The target is a DUF3303 domain-containing protein.

Target sequence: MRVMLRAHIDTQAANEATRAGVLPQAMKKLMDKVKPEAAYFGPSEGVRSCWIVFDMQDSWEMPALLEGLFTELNAEIEISPVMNAEDLARGLSQMQGG

Starting antibody Fv, with each chain numbered sequentially: VH: QVQLQQSGADLVRPGASVKLSCTASGFSFDGHYAHWVKQRPEQGLEWIGRITFGASVTKYAPKFQDKATLTADTSSNTAYLQLSSLTSEDTAVYYCGRSRGAISWGQGTTLTVSS VL: DIVMTQSQKLMSTSVGDRVSITCKASQIVFFLVAWYQQKPGQSPKPLIYLASLLVTGVPDRFTGSGSGTDFTLTINNVQSDDLADYFCLQNFTLPRTFGAGTKLELK

The predicted pose of the binder on its target:
């Protein structure tokens, strides 16, 4: 299923993790595992943030992968289902079949 | 140890409004969510909504859209839940919470709506 | 809204037993489930997040398992201090929704 993970990363925790090399390593591990179709980084609501879009599978490996965001980066995370333009077009065509 | 301090129990009349508070100590809400939950014995736990400190971005459960208003004061590290047009259905314990993977909740505020 | 169903409302057990409490989601929530303990007169306490990760300070006799729609909280070597209500929460979609709870009591 296509999902968007949105993370707010505490500025102080992110700076400390960058200085210790933990943030680049944590981000690389996440990106290598999920292979997102899109990733964006920037400020949101005054806080360092990221948005990544990927195909989330029902995998026991994902909890451990996400734990680093909570414990190392003091992140606030939301995950939600999303559609790209192709998904939306497919969904709209199926409504006509009702 | 309690890291979220909620306002004390309140007794109010139907039709009134009330504003409940939740203050964090030892933590900053800035850039994080404050969550609110309602608990009644027969209806269990119900998620009301959440607010992002700083930008005050809110999300509500549909059933609370017209009942609840969430606000936040970053300078006092305090989240607020306002409930309007109170009825006996609003009698409950209300929790605020902070999420770090799982929601950690304050001690709760008992609200009683009685004529 | 996603309905979280705990089919067992009351479970009776003995000290030292192994107890499993189940929670079923009405649609896929992957691993985005948390488990809570609530003792009489207290606020809920988190036990498990992301279906299987133990909250810091929680005894390791608590374990969580499952993904997709079917989730289990297992208490090994039940202690008298484990007398409480237990409930699940899904945090995949808004509104976040809770199971109705399972009360654990000792025989």
């Amino acid at each position: 299923m296509r999902v968007m993970l949105r993370a707010h990363i505490d500025t102080q925790a992110a700076n400390e993790a960058t200085r210790a090399g933990v943030l680049p390593q944590a981000m690389k591990k996440l990106m290598d595992k999920v292979k997102p179709e899109a990733a964006y980084f920037g400020p949101s609501e005054g806080v360092r943030s990221c948005w990544i879009v990927f195909d989330m599978q029902d995998s026991w490996e994902m909890p451990a992968l996400l734990e680093g965001l909570f414990t190392e980066l003091n992140a606030e995370i939301e995950i939600s289902p999303v559609m790209n333009a192709e998904d939306l077009a497919r969904g709209l065509s199926q409504m006509q079949g009702g | 140890q309690v890291q979220l301090q909620q306002s004390g129990a309140d007794l109010v009349r139907p039709g009134a409004s009330v504003k409940l508070s939740c203050t964090a100590s030892g933590f900053s809400f800035d850039g994080h969510y404050a969550h609110w939950v309602k608990q009644r014995p027969e209806q269990g736990l119900e998620w009301i909504g959440r607010i992002t400190f700083g930008a005050s971005v809110t999300k509500y459960a549909p059933k609370f859209q017209d009942k609840a208003t969430l606000t936040a004061d970053t300078s006092s590290n305090t989240a607020y839940l306002q409930l309007s047009s109170l009825t006996s259905e609003d009698t409950a314990v209300y929790y605020c919470g902070r999420s770090r993977g799982a929601i950690s909740w304050g001690q709760g505020t008992t609200l009683t709506v009685s004529s | 809204d996603i309905v979280m169903t705990q089919s067992q409302k009351l479970m009776s057990t003995s000290v030292g037993d192994r107890v499993s409490i189940t929670c079923k989601a009405s649609q896929i929530v992957f691993f985005l489930v948390a488990w809570y303990q609530q003792k009489p007169g207290q606020s809920p306490k988190p036990l498990i997040y992301l279906a299987s990760l133990l909250v810091t300070g929680v005894p390791d006799r608590f374990t969580g398992s499952g993904s997709g729609t079917d989730f289990t909280l297992t208490i090994n070597n039940v202690q008298s201090d484990d007398l409480a209500d237990y409930f699940c929460l899904q945090n995949f979609t808004l509104p976040r929704t809770f199971g109705a709870g399972t009360k654990l009591e000792l025989k």

Every structure and binding outcome here comes from prediction, and nothing has been measured.

The first round puts leucine in place of H:Tyr33, which hydrogen-bonds to the target's Arg6 and rests against Glu76 and Glu78 (H: and L: mark the antibody's heavy and light chains, and unprefixed residues are the target's). As a variant of the starting design, our template, it is predicted to bind about equally well. Leucine keeps Glu76 and adds a backbone hydrogen bond to it, while L:Tyr49 reaches Phe70. These gains may offset the lost contacts. The template stays.

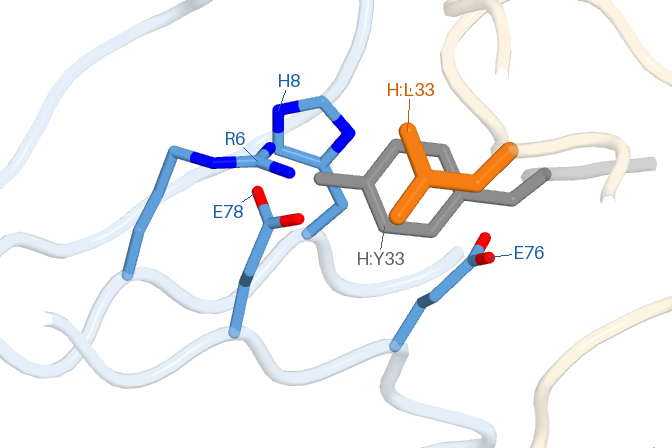
Leucine in place of H:Tyr33 by Arg6, His8, Glu76 and Glu78, with the old side chain gray, the new one orange and target residues blue. These views use one predicted model apiece and draw its polar contacts as dashes; only those that persist from model to model count as bonds in the text.

Round 2 has leucine in place of H:Val57, glutamate in place of H:Gly101 and aspartate in place of L:Phe31. The valine grazes Glu45, the glycine grazes Phe70, and the phenylalanine lies against Met56, Met62, Pro63 and Leu66. This variant is predicted to be a far weaker binder than the template. No reliable complex emerges. Burying a carboxylate in that hydrophobic patch is a likely cost, though the swaps cannot be separated.

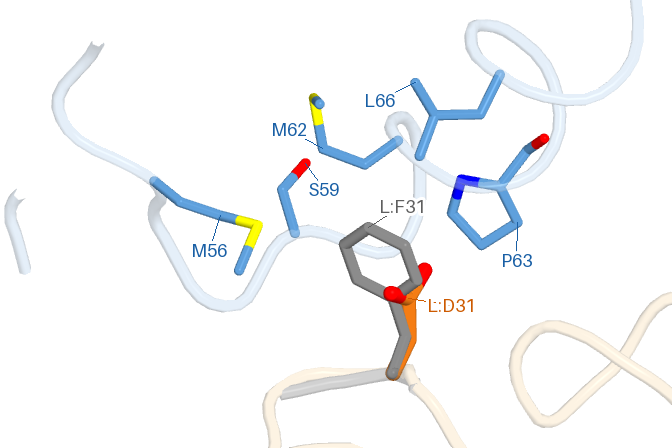
Aspartate in place of L:Phe31, overlaid on the template's pose near Met56, Met62, Pro63 and Leu66.

Round 3 tries arginine in place of H:Thr52, which sits against Glu45. The call is that predicted binding is sharply down, and the antibody cannot be placed with confidence. A nearby glutamate might seem to invite arginine, but the long side chain probably lacks room here.

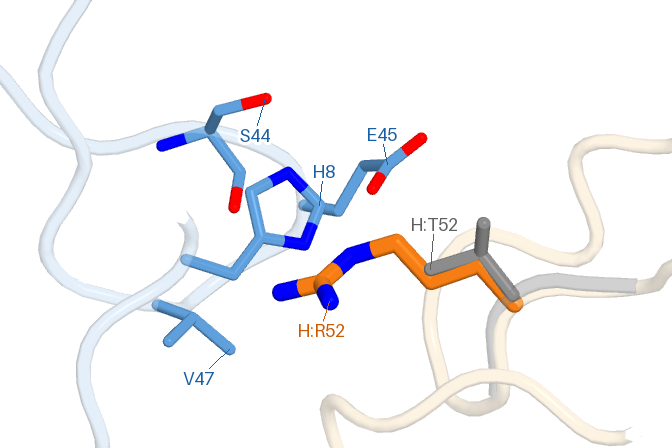
Arginine in place of H:Thr52, overlaid on the template's pose near His8, Glu45 and Val47.

Round 4 combines asparagine in place of H:Gly101, tyrosine in place of L:Phe30 and methionine in place of L:Phe92. The glycine skims Phe70, L:Phe30 touches Met1, Met56, Gln57 and Asp58, and L:Phe92 covers Met1, Val3, Met56 and Pro81. As a variant of the template, this is a much weaker binder in the prediction. Its pose is too uncertain to show which swap is responsible.

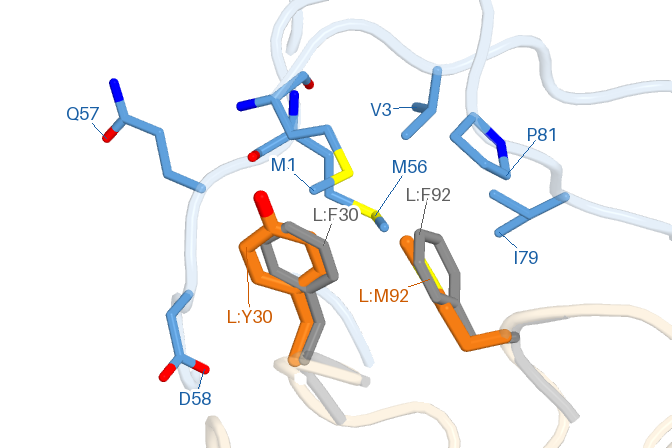
Methionine in place of L:Phe92 and tyrosine in place of L:Phe30, overlaid on the template's pose near Met1, Val3, Met56 and Pro81.

Round 5 puts leucine in place of L:Thr93, which leans on Pro81. The leucine variant is essentially no different from the template in predicted binding. It touches the same proline, so the extra hydrophobic bulk seems to add little. Elsewhere, hydrogen bonds form to Asp10 and Glu45 and one to His8 disappears. The template stays.

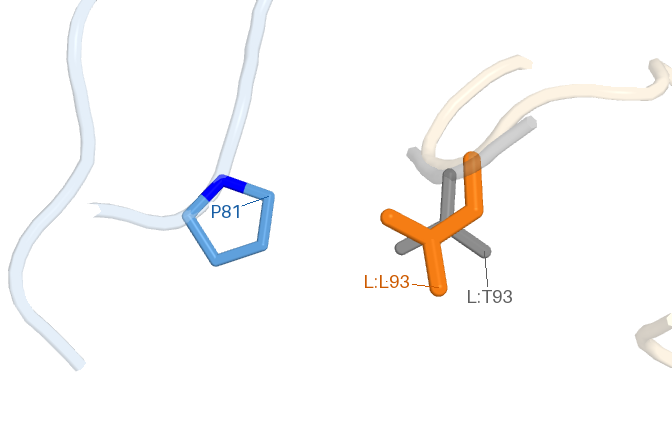
Leucine in place of L:Thr93, beside Pro81.

Round 6 tests asparagine in place of L:Phe92, the ring against Met1, Val3, Met56 and Pro81. Predicted binding is up by a wide margin, and this becomes the template. Asparagine hydrogen-bonds to the backbone of Ile79, a strand residue, and the pose shifts. H:His35 now bonds to Glu76 and H:Arg50 pairs with Glu45, while earlier hydrogen bonds from H:Gly31, H:His32 and H:Tyr33 go. L:Phe30 takes over the vacated hydrophobic patch. The smaller, polar side chain probably lets the whole antibody settle into a better fit.

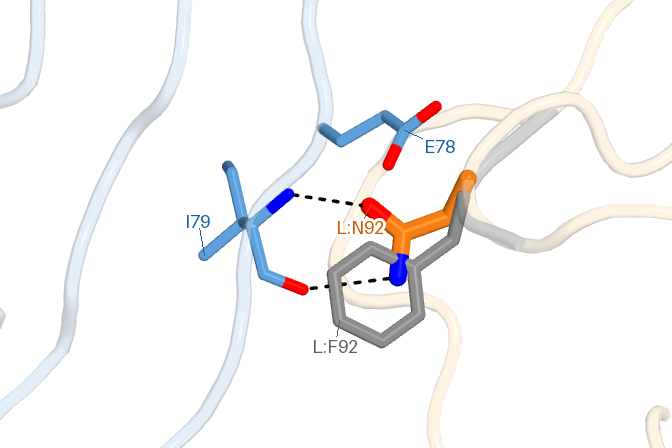
Asparagine in place of L:Phe92 by Glu78 and Ile79, with the old binder overlaid on the new pose.

Round 7 has glutamate in place of H:Gly31, which brushes Asp10, Thr11 and Val47, and arginine in place of L:Phe30, which covers Met1, Val3, Met56, Ile79 and Pro81. The variant is expected to bind far more weakly than the template, and it finds no dependable pose. Either swap could be at fault, since one brings an acid near Asp10 and the other puts charge on a nonpolar surface.

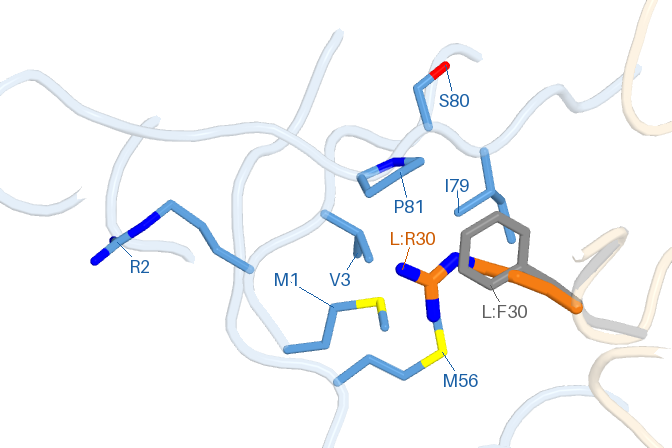
Arginine in place of L:Phe30, overlaid on the template's pose near Met1, Val3, Met56, Ile79 and Pro81.

Round 8 returns to leucine in place of H:Tyr33, with isoleucine in place of H:Val57 and tyrosine in place of L:Arg96. H:Tyr33 touches His8 and Glu76, the valine touches Glu45, and the arginine forms a salt bridge with Glu76. This variant is modelled as a weaker binder than the template. Leucine keeps only His8, isoleucine keeps Glu45, and the new tyrosine hardly reaches Glu76. H:Arg50 also loses its bridge to Glu76. Leucine alone was neutral in the earlier pose, so lost charge pairing is the likelier cause.

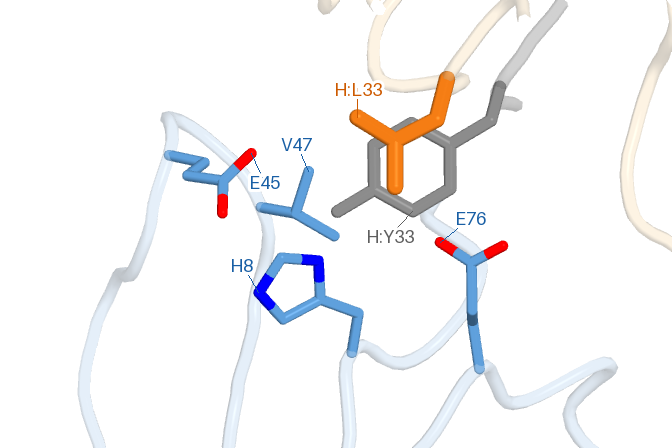
Leucine in place of H:Tyr33, with His8, Glu45, Val47 and Glu76.

Round 9 puts asparagine in place of H:Arg50, which forms salt bridges with Glu45 and Glu76 but lies near the like-charged Arg6. The call is a steep drop in predicted binding, with no trustworthy complex. Short, neutral asparagine cannot replace those bridges, which apparently outweigh any repulsion from Arg6.

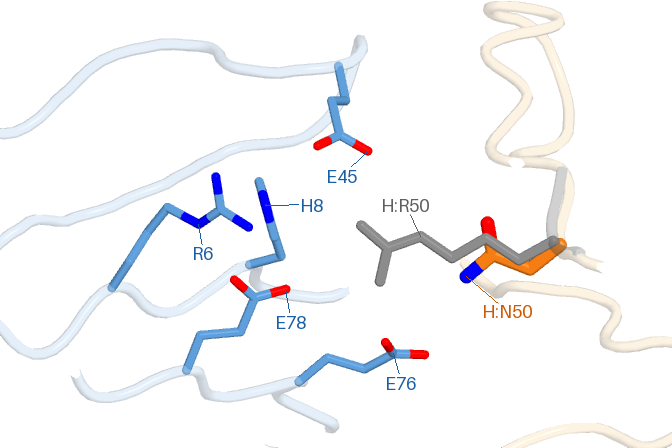
Asparagine in place of H:Arg50, overlaid on the template's pose near Arg6, Glu45, Glu76 and Glu78.

Round 10 pairs leucine in place of L:Phe31 with aspartate in place of L:Leu53. The phenylalanine contacts Met56, Met62, Pro63, Leu66 and Ile79, and L:Leu53 contacts Pro63 and Glu67. Against the template, this is predicted to be a much weaker binder. Its placement is unresolved. Aspartate may repel Glu67, and leucine may fill the hydrophobic patch less well than a ring.

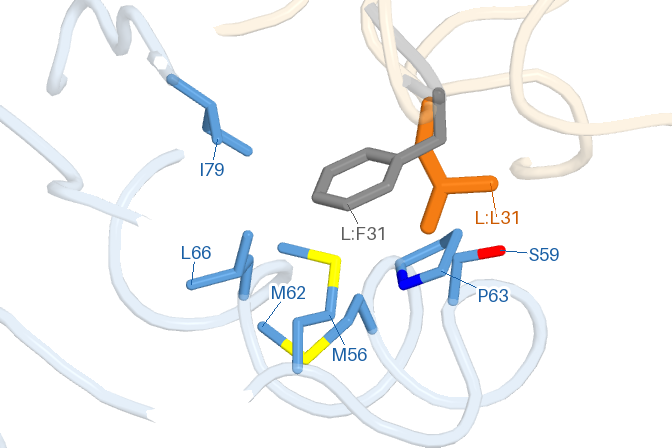
Leucine in place of L:Phe31, overlaid on the template's pose near Met56, Met62, Pro63, Leu66 and Ile79.

Round 11 brings alanine in place of H:Asp30, asparagine in place of H:Arg100 and arginine in place of L:Leu53. The aspartate grazes Asp10 and Gln12, H:Arg100 rests on Asn74, and the leucine meets Pro63 and Glu67. The variant is a stronger binder by prediction and becomes the template. L:Arg53 lies along Pro63 and Ala64 and forms a salt bridge with Glu67, to which L:Tyr49 now hydrogen-bonds. The new heavy-chain residues make only light contact. The bridge is a plausible source of the gain, though removing an acid near Asp10 may also help.

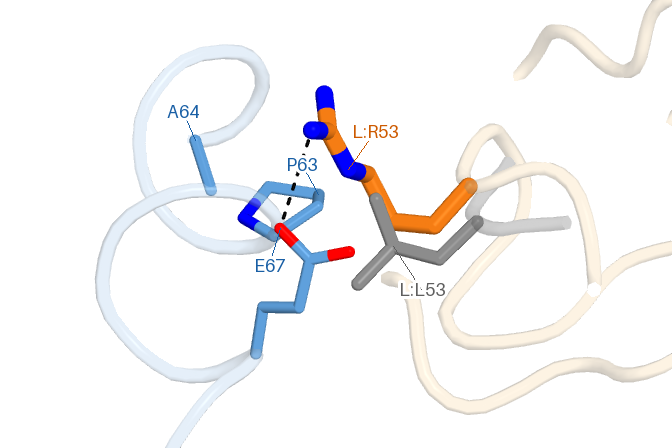
Arginine in place of L:Leu53, with Pro63, Ala64 and Glu67.

Round 12 puts arginine in place of both H:Gly31, which skims Asp10, Ala13 and Asn74, and L:Leu50, which nestles against Pro63, Leu66 and Phe70. Predicted binding is far down, and no credible pose results. Although Glu67 is close, L:Leu50 faces a hydrophobic stretch of helix that probably suits arginine poorly. Crowding at the former glycine could contribute too.

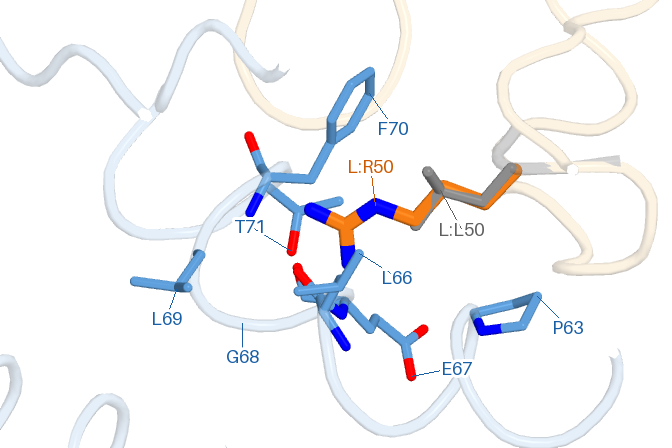
Arginine in place of L:Leu50, overlaid on the template's pose near Pro63, Leu66, Glu67 and Phe70.

Round 13 has methionine in place of H:Ser99, which hydrogen-bonds to Asn74, and phenylalanine in place of the framework residue L:Tyr49, which hydrogen-bonds to Glu67 and lies against it, Phe70 and Thr71. This variant is predicted to bind more strongly than the template and replaces it. Phenylalanine keeps the ring contacts, methionine just reaches Glu76, and L:Arg53 sits more closely against Glu67. Both old hydrogen bonds are gone, so the contacts do not readily explain the gain, and neither swap can be credited alone.

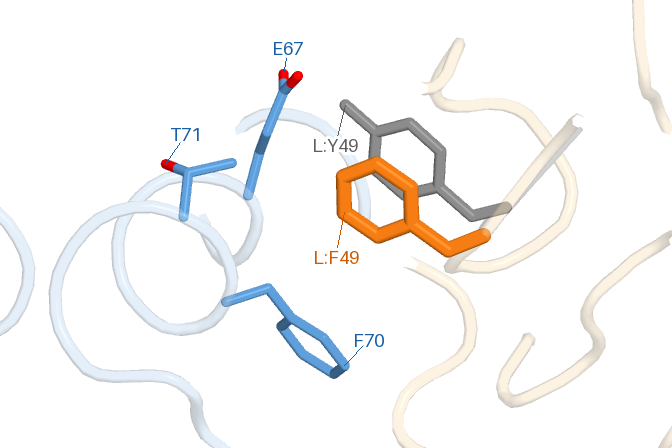
Phenylalanine in place of L:Tyr49, with Glu67, Phe70 and Thr71.

Round 14 combines threonine in place of H:Gly31, alanine in place of L:Phe30 and valine in place of L:Leu50. The glycine brushes Ile9, Thr11, Gly46 and Val47, the phenylalanine spans Met1, Val3, Met56 and Ile79 through Pro81, and the leucine meets Pro63, Leu66 and Phe70. The variant is a weaker binder than the template in the model. Threonine gains Ala13 and a backbone hydrogen bond to Asn74, and valine keeps the leucine's partners, but alanine retains only Ile79. That uncovered hydrophobic surface is the likeliest cost, along with the loss of H:His35's bond to Glu76.

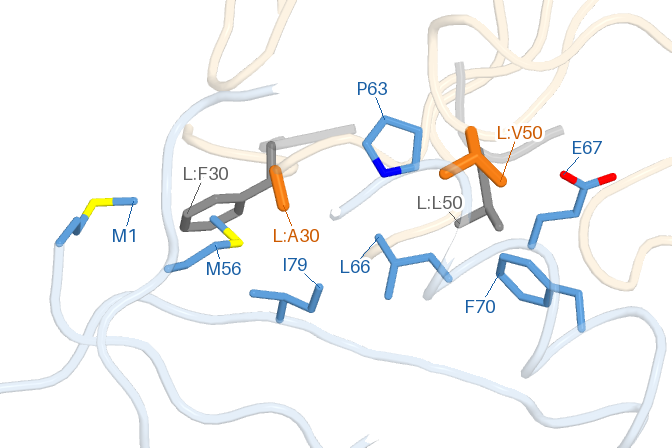
Alanine in place of L:Phe30 and valine in place of L:Leu50, with Met1, Met56, Pro63, Leu66, Phe70 and Ile79.

Round 15 tries phenylalanine in place of L:Ser52, which grazes Pro63, and valine in place of L:Asn92, which hydrogen-bonds to the Ile79 backbone. The call is that predicted binding is well down. The ring settles on Pro63, and valine touches Ile79 but can bond to it only through its own backbone. H:Asn100 loses its hold on Phe70 and the Ala75 backbone, and L:Phe31 loses Ile79. The asparagine's amide may help set the pose, though the added ring could also disturb it.

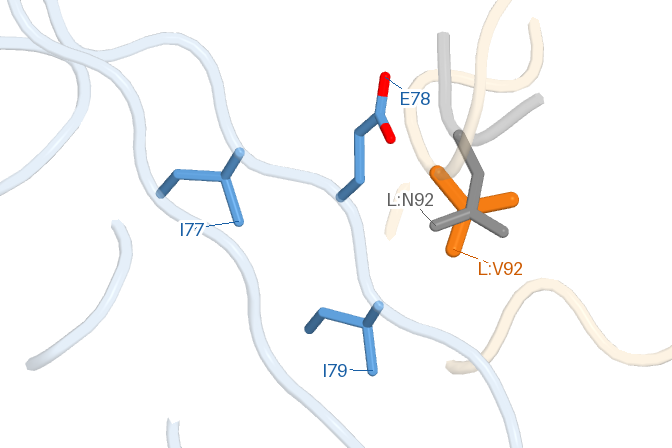
Valine in place of L:Asn92, with Ile77, Glu78 and Ile79.

Round 16 has tyrosine in place of H:Lys59, arginine in place of L:Leu32 and histidine in place of L:Arg96. The lysine forms a salt bridge with Glu45, the leucine lies on Ile77 and Ile79, and L:Arg96 bridges to Glu76 and Glu78. As a variant of the template, this is predicted to bind far more weakly. The modelled complex is unreliable. The swaps remove positive charge from the glutamates and add it beside the isoleucines, and both moves probably hurt.

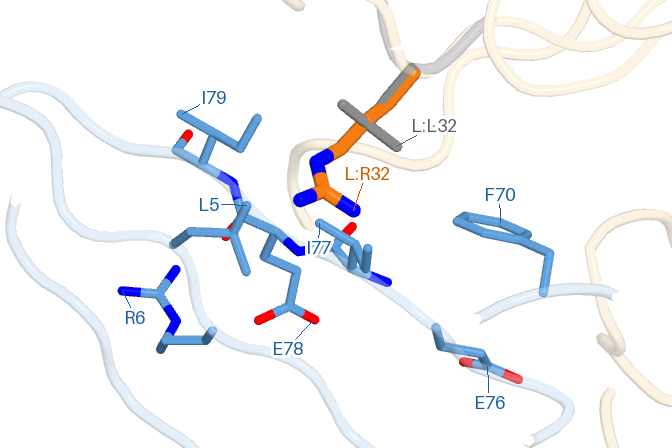
Arginine in place of L:Leu32, overlaid on the template's pose near Phe70, Ile77 and Ile79.

Round 17 puts tyrosine in place of L:Phe31, which touches Met56, Met62, Pro63, Leu66 and Ile79, and proline in place of L:Ser52, at the edge of Pro63. The variant is expected to be a weaker binder than the template. Proline gains contact with Pro63, but tyrosine loses Met56 and Ile79, and L:Leu32 slips off Ile77. The hydroxyl may keep the ring from seating fully, although proline could also alter its own loop.

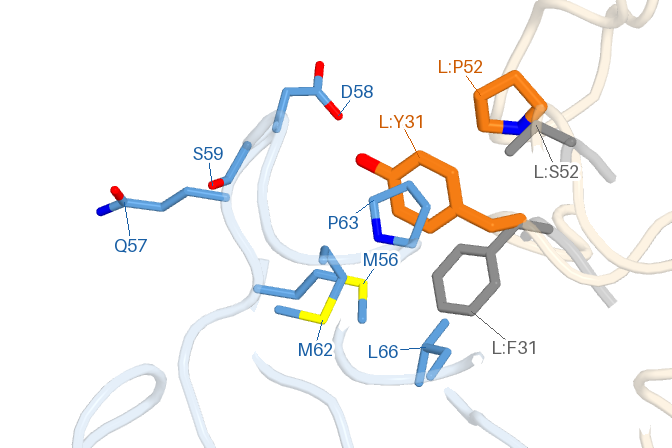
Tyrosine in place of L:Phe31 and proline in place of L:Ser52, with Met56, Met62, Pro63 and Leu66.

Round 18 pairs glutamine in place of H:Val57, which rests on Glu45, with tryptophan in place of L:Arg53, which lies along Pro63 and Ala64 and bridges to Glu67. Predicted binding is sharply down. Glutamine keeps Glu45. Tryptophan hydrogen-bonds to Glu67 and turns toward Phe70 and Thr71, while H:Asn100 loses Phe70 and Ala75. New hydrogen bonds to Asp10 and His8 do not make up for it. The lost salt bridge and displaced H:Asn100 are plausible causes, though neither swap is tested alone.

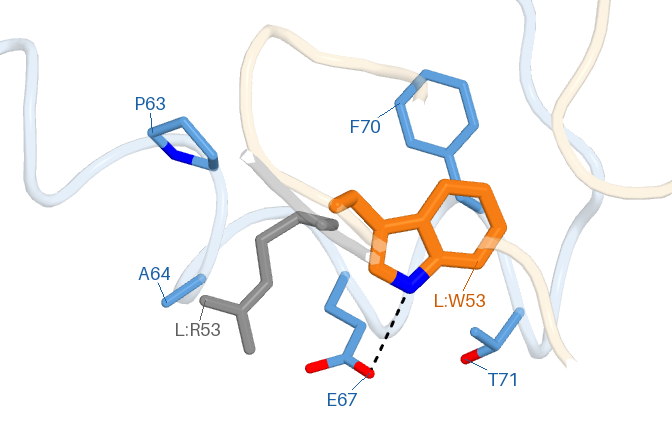
Tryptophan in place of L:Arg53, with Pro63, Ala64, Glu67, Phe70 and Thr71.

The best design is the template from round 13, carrying H:Ala30, H:Met99, H:Asn100, L:Phe49, L:Arg53 and L:Asn92. It is predicted to bind far better than the start, with a confidently modelled interface.

Final sequence: VH: QVQLQQSGADLVRPGASVKLSCTASGFSFAGHYAHWVKQRPEQGLEWIGRITFGASVTKYAPKFQDKATLTADTSSNTAYLQLSSLTSEDTAVYYCGRMNGAISWGQGTTLTVSS VL: DIVMTQSQKLMSTSVGDRVSITCKASQIVFFLVAWYQQKPGQSPKPLIFLASRLVTGVPDRFTGSGSGTDFTLTINNVQSDDLADYFCLQNNTLPRTFGAGTKLELK

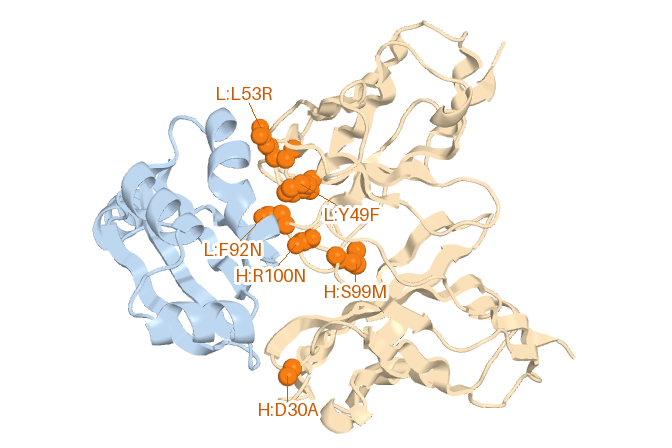
The whole final complex, with the target pale blue, the binder pale orange and side chains that differ from the start as orange spheres.

The predictions favor a binder that meets the target's acids with positive charge and keeps its hydrophobic surface covered. Glu45, Glu76 and Glu78 pair with H:Arg50, H:Lys59 and L:Arg96, supported by hydrogen bonds from H:Tyr33, H:His35 and H:Thr52. Glu67 pairs with L:Arg53. On the nonpolar side, L:Phe30 covers Met1, Val3, Met56 and Pro81, L:Phe31 covers Met62, Pro63 and Leu66, L:Leu32 meets Ile77 and Ile79, and L:Phe49 and L:Leu50 meet Phe70. Small polar side chains suit the exposed backbone, with L:Asn92 at Ile79 and H:Asn100 at Ala75. The clearest single-swap evidence supports L:Asn92, H:Arg50 and H:Thr52, while most other preferences are inferred from combined swaps.

The predictions disfavor removing the salt bridges, putting charge on the hydrophobic patches, and shrinking or hydroxylating the rings of L:Phe30 and L:Phe31. Arginine in place of H:Thr52 fares badly despite the neighboring acid, and every variant that replaces H:Gly31 or H:Gly101 is predicted to be weaker, though always alongside other swaps.